# Side-chain recognition between a nanobody and a DMP19 protein

The target is the DNA mimic protein DMP19 C-terminal domain-containing protein from Sphingomonas.

Target sequence: MIGSIQVAKADMVAQEPWQLCLQVGYAIERLKERGCEAELSLDALHFANLWEYLGEITNGGHAQYHENEEDCTRHLEGMSELLLRIGLPGHADLLNKFGRVVVENEDHILDLWASGDHMAAKELFYNLDDHFAELERREGKLQDHLRNWLAQQPWIVTEEDQR

Starting nanobody, numbered sequentially along the chain: QVQLQESGGGLVQAGGSLRLSCAASGNITSIKLAGWYRQAPGKEREFVASIRRRGSANYADSVKGRFTISRDNAKNTVYLQMNSLKPEDTAVYYCAVTVSPYAGSGDEMQYWGQGTQVTVSS

A model of the two together, with the target as the first chain:
């Protein structure tokens, strides 16, 4: 099927929920590098962006996502739309709050970086990190929700299914 | 895989300057975090400086105000400008990078260069 992402059976049944998401994310990135992005559904592209966001925030918070992703605000609408379709409106709302923090503070953050006060810049995002932790405590881990949704997508094909 | 090639090391008098470069090549899409570490004889490797993709930089206290890290994302190259060098800065300097937020556990660097010697004479 055009636009299908092939995954190993072991990744589909892996005990660790992040394993399937990680492999699908890598596969999507490899297709984009080869110029095959037009073969991907919008859901696959938005998932890849959301998976990158989740990796950044779990490693270093929303500040790290902003520090590493040049197009972070451009991705928010598509990621939010996907989160709403998955049934995670709290996370969609959190992304909208992140977008407002970035838009309202970009010049200030750049000034803080230039002066070497990167901790003050990170502090602007701490409330969002607390909000994310509360959502996960209440609703379960975002990675688990994404893994379960991903496993149901028609564009995910296990390699043994093609043999 | 990613290969890192350091250059710019050498011998310099105290108070002098050196500029280190680290060119990354191989099968990568982008560098998320790049950094410099150093190891003097008989000591543990220590953090010197790091820089994120959008330019947010962090420095060890011992080098703040003297060293500047920078990067050219189009060339996948990282620089360390070292000014006001002291004999205590003598070490092998290692470039290190991460291309994924999930690479390794926590904030560990994913790829390391072979190192370049910096020697500061008194």
């Amino acid at each position: 099927m055009i636009g299908s992402i092939q995954v190993a059976k072991a990744d589909m049944v892996a005990q660790e929920p992040w394993q399937l998401c990680l492999q699908v994310g890598y596969a999507i990135e490899r297709l984009k590098e080869r110029g095959c992005e037009a073969e991907l559904s919008l859901d696959a592209l938005h998932f890849a962006n959301l998976w990158e966001y989740l990796g950044e925030i779990t490693n270093g918070g929303h500040a790290q996502y902003h520090e590493n992703e040049e197009d972070c605000t451009r991705h928010l609408e598509g990621m939010s739309e996907l989160l709403l379709r998955i049934g995670l409106p709290g996370h969609a709302d959190l992304l909208n709050k992140f977008g407002r923090v970035v838009v309202e503070n970009e010049d200030h953050i750049l000034d803080l970086w230039a002066s070497g006060d990167h901790m003050a810049a990170k502090e602007l995002f701490y409330n969002l990190d607390d909000h994310f932790a509360e959502l996960e405590r209440r609703e379960g881990k975002l990675q688990d929700h994404l893994r379960n949704w991903l496993a149901q997508q028609p564009w995910i094909v296990t390699e043994e299914d093609q043999r | 895989q990613v290969q890192l090639q350091e250059s710019g090391g050498g011998l310099v008098q105290a108070g002098g300057s050196l500029r280190l470069s680290c060119a990354a090549s191989g099968n990568i899409t982008s560098i998320k975090l790049a950094g410099w570490y150093r190891q003097a004889p008989g000591k543990e490797r220590e953090f010197v400086a790091s820089i994120r993709r959008r330019g947010s930089a962090n420095y060890a206290d011992s080098v703040k105000g003297r060293f500047t890290i920078s990067r050219d994302n189009a060339k996948n190259t990282v620089y360390l400008q070292m000014n006001s060098l002291k004999p205590e800065d003598t070490a092998v300097y290692y470039c290190a990078v991460t291309v994924s937020p999930y690479a390794g556990s926590g904030d560990e660097m994913q790829y390391w260069g072979q190192g370049t010697q910096v020697t500061v004479s008194s």

Every structure and every verdict on binding here is computed, not measured.

## Round 1: Asp107Asn

Asp107Asn, in the binder's CDR3 loop, leaves predicted binding about the same. Neither aspartate nor asparagine makes a lasting contact with the target, which probably explains why removing the charge matters so little. Binder Tyr102 gains a contact with target Leu22, without evident benefit. The starting design remains the parent, the best so far and the basis for the next mutation.

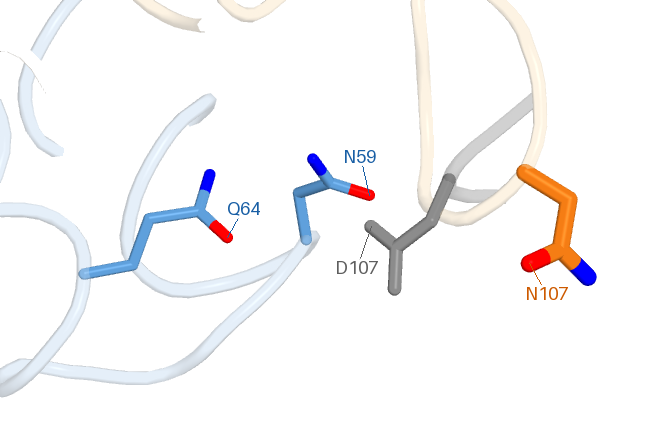
Asp107Asn is shown with the old side chain in gray, the new one in orange, and target Asn59 and Gln64 in blue. Each close-up shows one of several predicted models, with close polar atoms joined by dashes; the text goes by what most predictions agree on, which may be fewer bonds.

## Round 2: Gly104Met

Gly104Met, also in CDR3, is expected to hurt badly. The glycine has no stable partner on the target, and the mutant cannot be placed reliably, so contacts do not explain the loss. The loop may depend on glycine's small size or backbone freedom. The parent is kept.

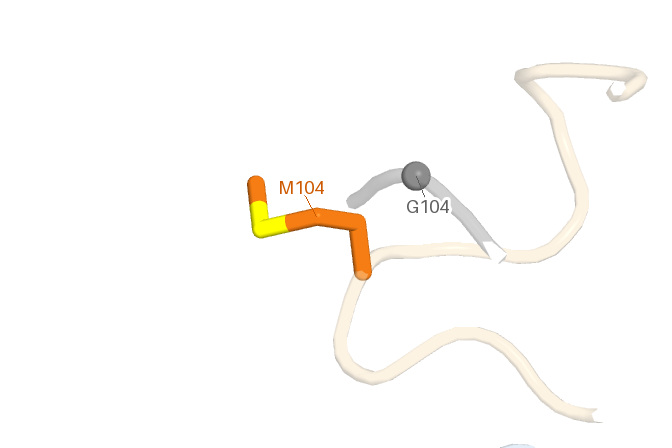
The Gly104Met variant is laid onto the parent's pose, with no target residue near enough to draw.

## Round 3: Ala103Pro

With Ala103Pro in CDR3, the modelled interaction gets stronger. Alanine makes no consistent contact, whereas proline rests against Trp51, Leu54 and Gly55 on a target helix. Its nonpolar ring suits that patch and may also steady the loop by restricting the backbone.

Nearby, binder Tyr102 gains contact with target Leu22 and hydrogen-bonds through its backbone to target Asn59. Binder Arg54 trades a hydrogen bond to target His66 for one to the Glu70 backbone. Binder Lys32 loses its salt bridge to target Glu56, and binder Pro101 leaves target Gly55. The mutant becomes the parent.

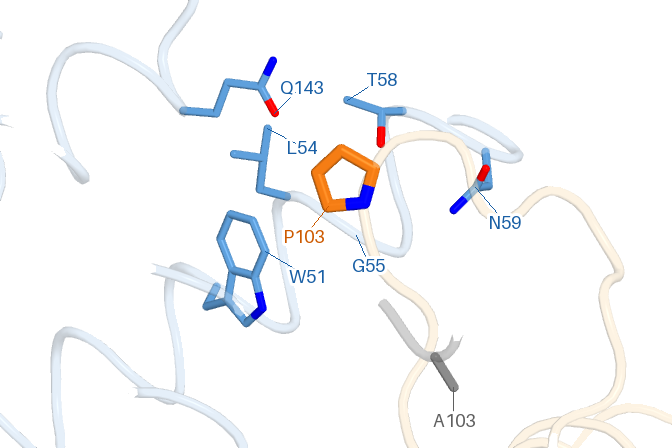
Ala103Pro is shown with target Trp51, Leu54 and Gly55, the old binder laid onto the new pose.

## Round 4: Ser56Arg

The CDR2 mutant Ser56Arg is far less likely to bind, by the model. In the parent, serine hydrogen-bonds to target Glu67. Arginine could in principle pair with that acid, but the mutant's placement is too uncertain to assign contacts. A long side chain may not fit where a short hydroxyl-bearing one does. Serine stays.

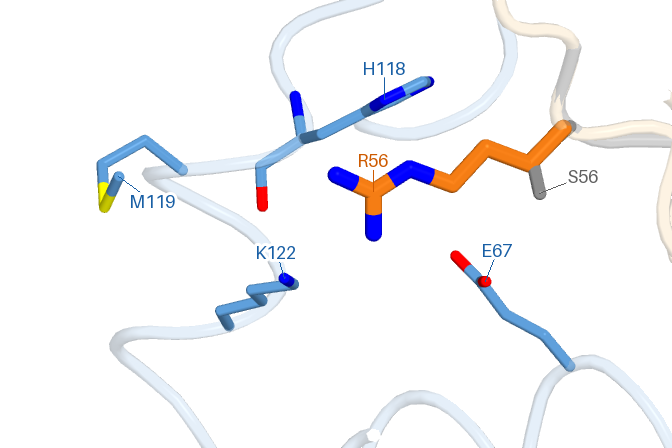
The Ser56Arg variant is laid onto the parent's pose beside target Glu67, His118, Met119 and Lys122.

## Round 5: Gly104Met

Gly104Met, now next to Pro103, has a negative predicted effect. Glycine grazes target Thr58 and Asn59, while methionine finds no lasting partner. The hydrogen bonds from binder Tyr102 to target Asn59 and from binder Arg54 to target Glu70 disappear, as does the contact of binder Thr29 with target Glu33. A new bond from binder Arg53 to the backbone of target Asn68 apparently fails to compensate, and the mutation is dropped.

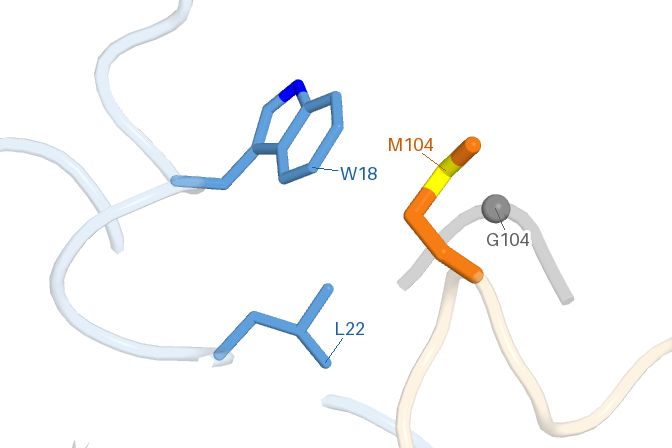
Gly104Met is shown with target Trp18 and Leu22, the old binder laid onto the new pose.

## Round 6: Arg52Phe

Arg52Phe, in CDR2, is expected to help. Arginine lies against target Gln64, Glu67 and Asn68 and hydrogen-bonds to Gln64. Phenylalanine covers the same residues without that bond. Even polar side chains offer surfaces for packing, and a rigid ring may cover them at less cost than a flexible, strongly hydrated arginine.

Binder Pro101 now meets target Gly55 and Asn59, and binder Arg54 recovers its bond to target His66. Target Glu70 loses a salt bridge with binder Arg53 and a hydrogen bond from Arg54, while binder Tyr102 loses its bond to target Asn59. The gain may therefore reflect a wider resettling. Phe52 joins Pro103 in the parent.

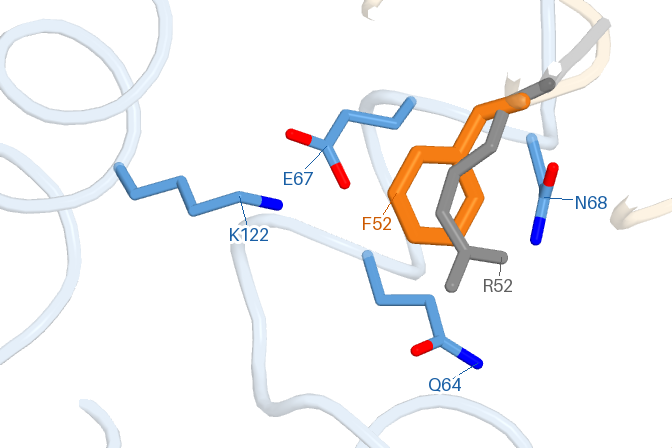
Arg52Phe is shown with target Gln64, Glu67, Asn68 and Lys122.

## Round 7: Pro101Phe

The nanobody is predicted to bind better with Pro101Phe in CDR3. Phenylalanine keeps proline's contacts with target Gly55, Glu56 and Asn59 and extends to Gln64, which binder Phe52 also touches. Glycine leaves a helix surface exposed, and the broad ring plausibly covers this area more fully. The mutation is carried forward.

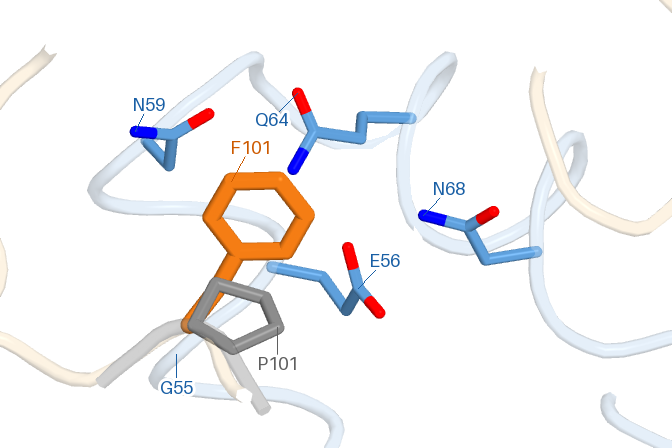
Pro101Phe is shown with target Gly55, Glu56, Asn59 and Gln64.

## Round 8: Gly104Met

On this parent, Gly104Met makes the modelled interaction much weaker. Glycine's faint contact with target Trp18 gives way to a faint one between methionine and target Asn59, and binder Pro103 loses target Gln143. The added side chain seems to disturb its neighbor while contributing little itself. Glycine is retained.

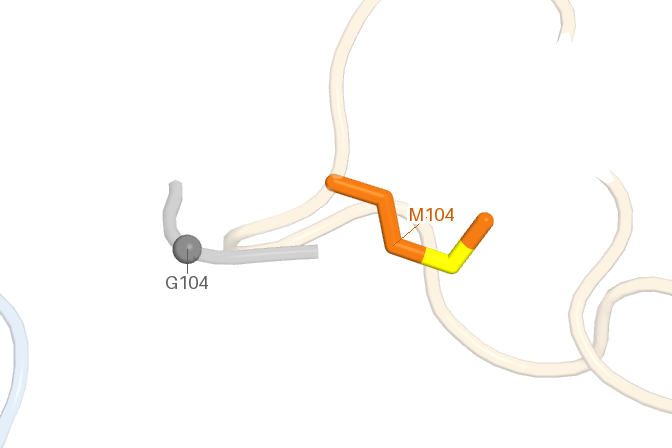
Gly104Met is shown with the old binder laid onto the new pose and no target residue within drawing range.

## Round 9: Gly104Ile

The predicted effect of Gly104Ile is strongly negative. Isoleucine does settle against target Trp18, but binder Tyr102 loses that same residue, and binder Pro103 exchanges target Gln143 for Gly55. Both flexible and branched hydrophobic side chains thus fare poorly here, suggesting that the loop needs glycine to present its other residues well. The parent stands.

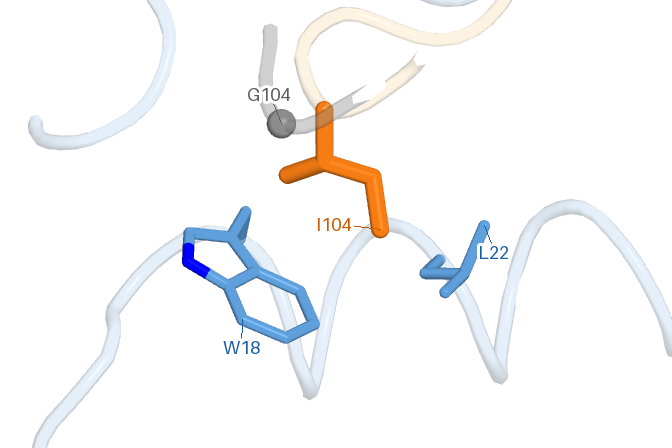
Gly104Ile is shown with target Trp18 and Leu22.

## Round 10: Phe52Tyr

Phe52Tyr is predicted to be roughly neutral. The ring still lies against target Gln64, Glu67 and Asn68, and its new hydroxyl hydrogen-bonds to Gln64. That bond may only repay the cost of taking the hydroxyl out of water. Arginine made a bond to Gln64 too, so the ring looks like the useful feature. Phenylalanine stays.

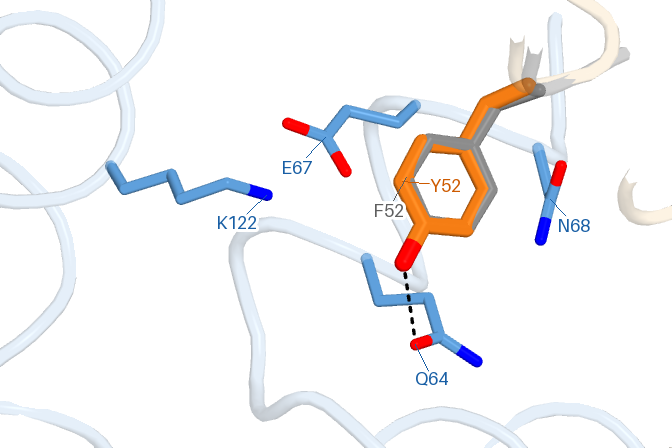
Phe52Tyr is shown with target Gln64, Glu67, Asn68 and Lys122.

## Round 11: Arg54Val

Arg54Val, in CDR2, is expected to hurt severely. Arginine forms a salt bridge with target Glu106, hydrogen-bonds to the side chain and backbone of His66, and lies along Glu67, Asn68, Glu70 and Trp113. Valine retains only the contact and backbone hydrogen bond with Glu67, presumably lacking the reach and charge for the rest.

The losses spread: binder Lys32 leaves target Asn68, and binder Arg53 gives up its hydrogen bond to that residue and its salt bridge with target Glu69. Arginine is kept.

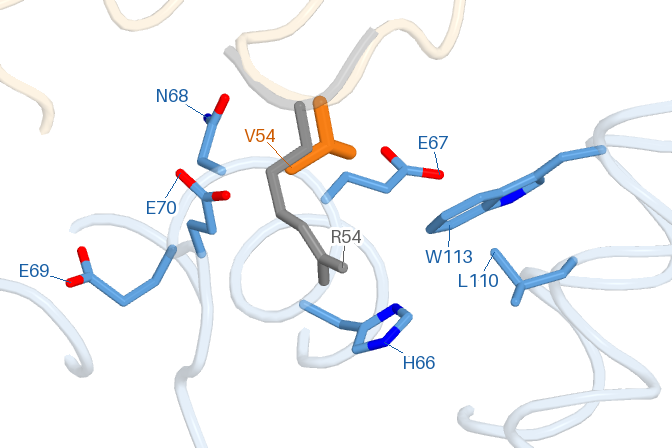
Arg54Val is shown with target His66 through Glu70, Leu110 and Trp113.

## Round 12: Tyr102Arg

With Tyr102Arg in CDR3, the design is predicted to bind worse. Tyrosine sits among target Trp18, Leu22 and Trp51. Arginine keeps the latter two and adds a salt bridge to target Glu29, but loses Trp18, while binder Pro103 shifts from target Gln143 to Gly55. An aromatic ring appears to be worth more in this hydrophobic patch than an ion pair at its edge. The parent is unchanged.

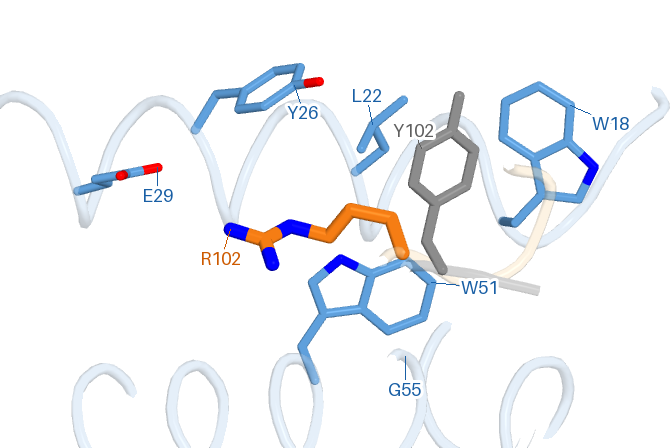
Tyr102Arg is shown with target Trp18, Leu22, Glu29 and Trp51.

## Round 13: Pro103Phe

The modelled interaction gets far weaker with Pro103Phe. Proline fits against target Trp51, Leu54 and Gln143, whereas phenylalanine touches Trp18 instead. Binder Phe101 also loses target Gly55, and binder Arg54 loses target Asn68. The ring may be too large for proline's site, or the loop may miss proline's constraint. The mutation is discarded.

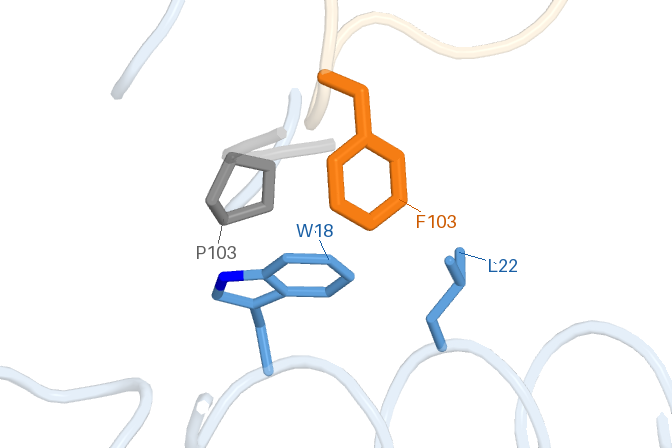
Pro103Phe is shown with target Trp18 and Leu22, the old binder laid onto the new pose.

## Round 14: Pro103Gly

By the model, Pro103Gly makes binding much less likely. Glycine holds none of proline's contacts. Binder Phe101 again leaves target Gly55, and binder Arg53 loses its polar links to target Asn68 and Glu69. Since glycine, alanine and phenylalanine all trail proline, its combination of compact bulk and rigidity probably matters. Proline remains.

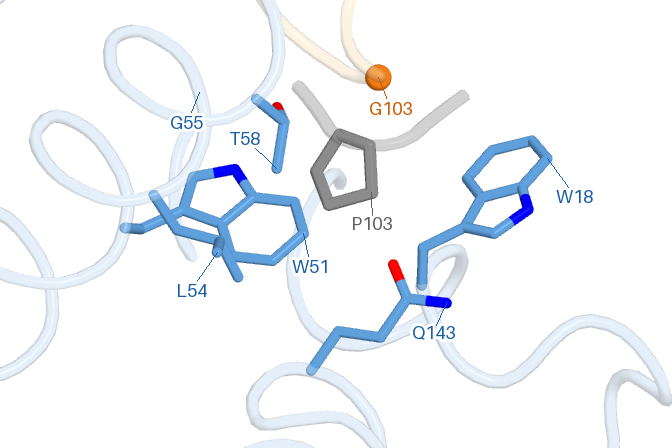
Pro103Gly is shown with target Trp51, Leu54, Gly55 and Gln143.

## Round 15: Phe101Arg

Phe101Arg has a negative predicted effect. Phenylalanine spans target Gly55, Glu56, Asn59 and Gln64, while arginine engages only Asn59, with a hydrogen bond. Binder Asp107 gains a bond to the same residue. However, binder Arg53 loses its polar links to target Asn68 and Glu69, and binder Arg54 no longer touches Asn68. Broad coverage seems to outweigh the added bonds, and the parent is retained.

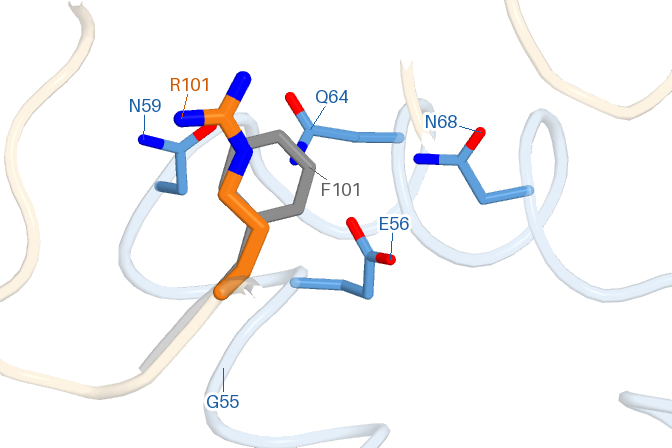
Phe101Arg is shown with target Gly55, Glu56, Asn59 and Gln64.

## What the target wants from a binder

The best design is Arg52Phe+Pro101Phe+Ala103Pro, reached in round 7. It is predicted to bind far better than the starting nanobody, and its interface is modelled with confidence.

Final sequence: QVQLQESGGGLVQAGGSLRLSCAASGNITSIKLAGWYRQAPGKEREFVASIFRRGSANYADSVKGRFTISRDNAKNTVYLQMNSLKPEDTAVYYCAVTVSFYPGSGDEMQYWGQGTQVTVSS

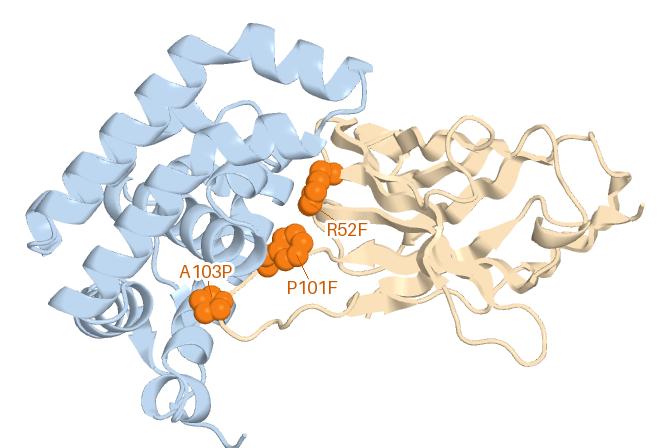
The final complex is shown with the target in pale blue, the binder in pale orange, and the Arg52Phe+Pro101Phe+Ala103Pro side chains as orange spheres.

In CDR3, the predictions favor rings against the target's helices: Phe101 across target Gly55, Glu56, Asn59 and Gln64, Tyr102 among target Trp18, Leu22 and Trp51, and Pro103 beside target Trp51, Leu54 and Gln143. Glycine is preferred at binder position 104, although it makes almost no contact.

In CDR2, they favor phenylalanine or tyrosine at 52, arginine at 54 to reach target His66 and Glu106, and the small serine at 56 beside target Glu67. Binder Lys32 pairs with target Glu52 and Glu56, binder Arg53 pairs with target Glu69, and binder Thr29 touches target Glu29 and Glu33, though these positions are untested.

The predictions disfavor bulk at binder position 104, a short nonpolar residue at 54, replacement of Pro103, and arginine at 56, 101 or 102. Acidic as this site is, the modelled gains come with well-fitted rings, and an extra charge or hydrogen bond does not make up for losing one.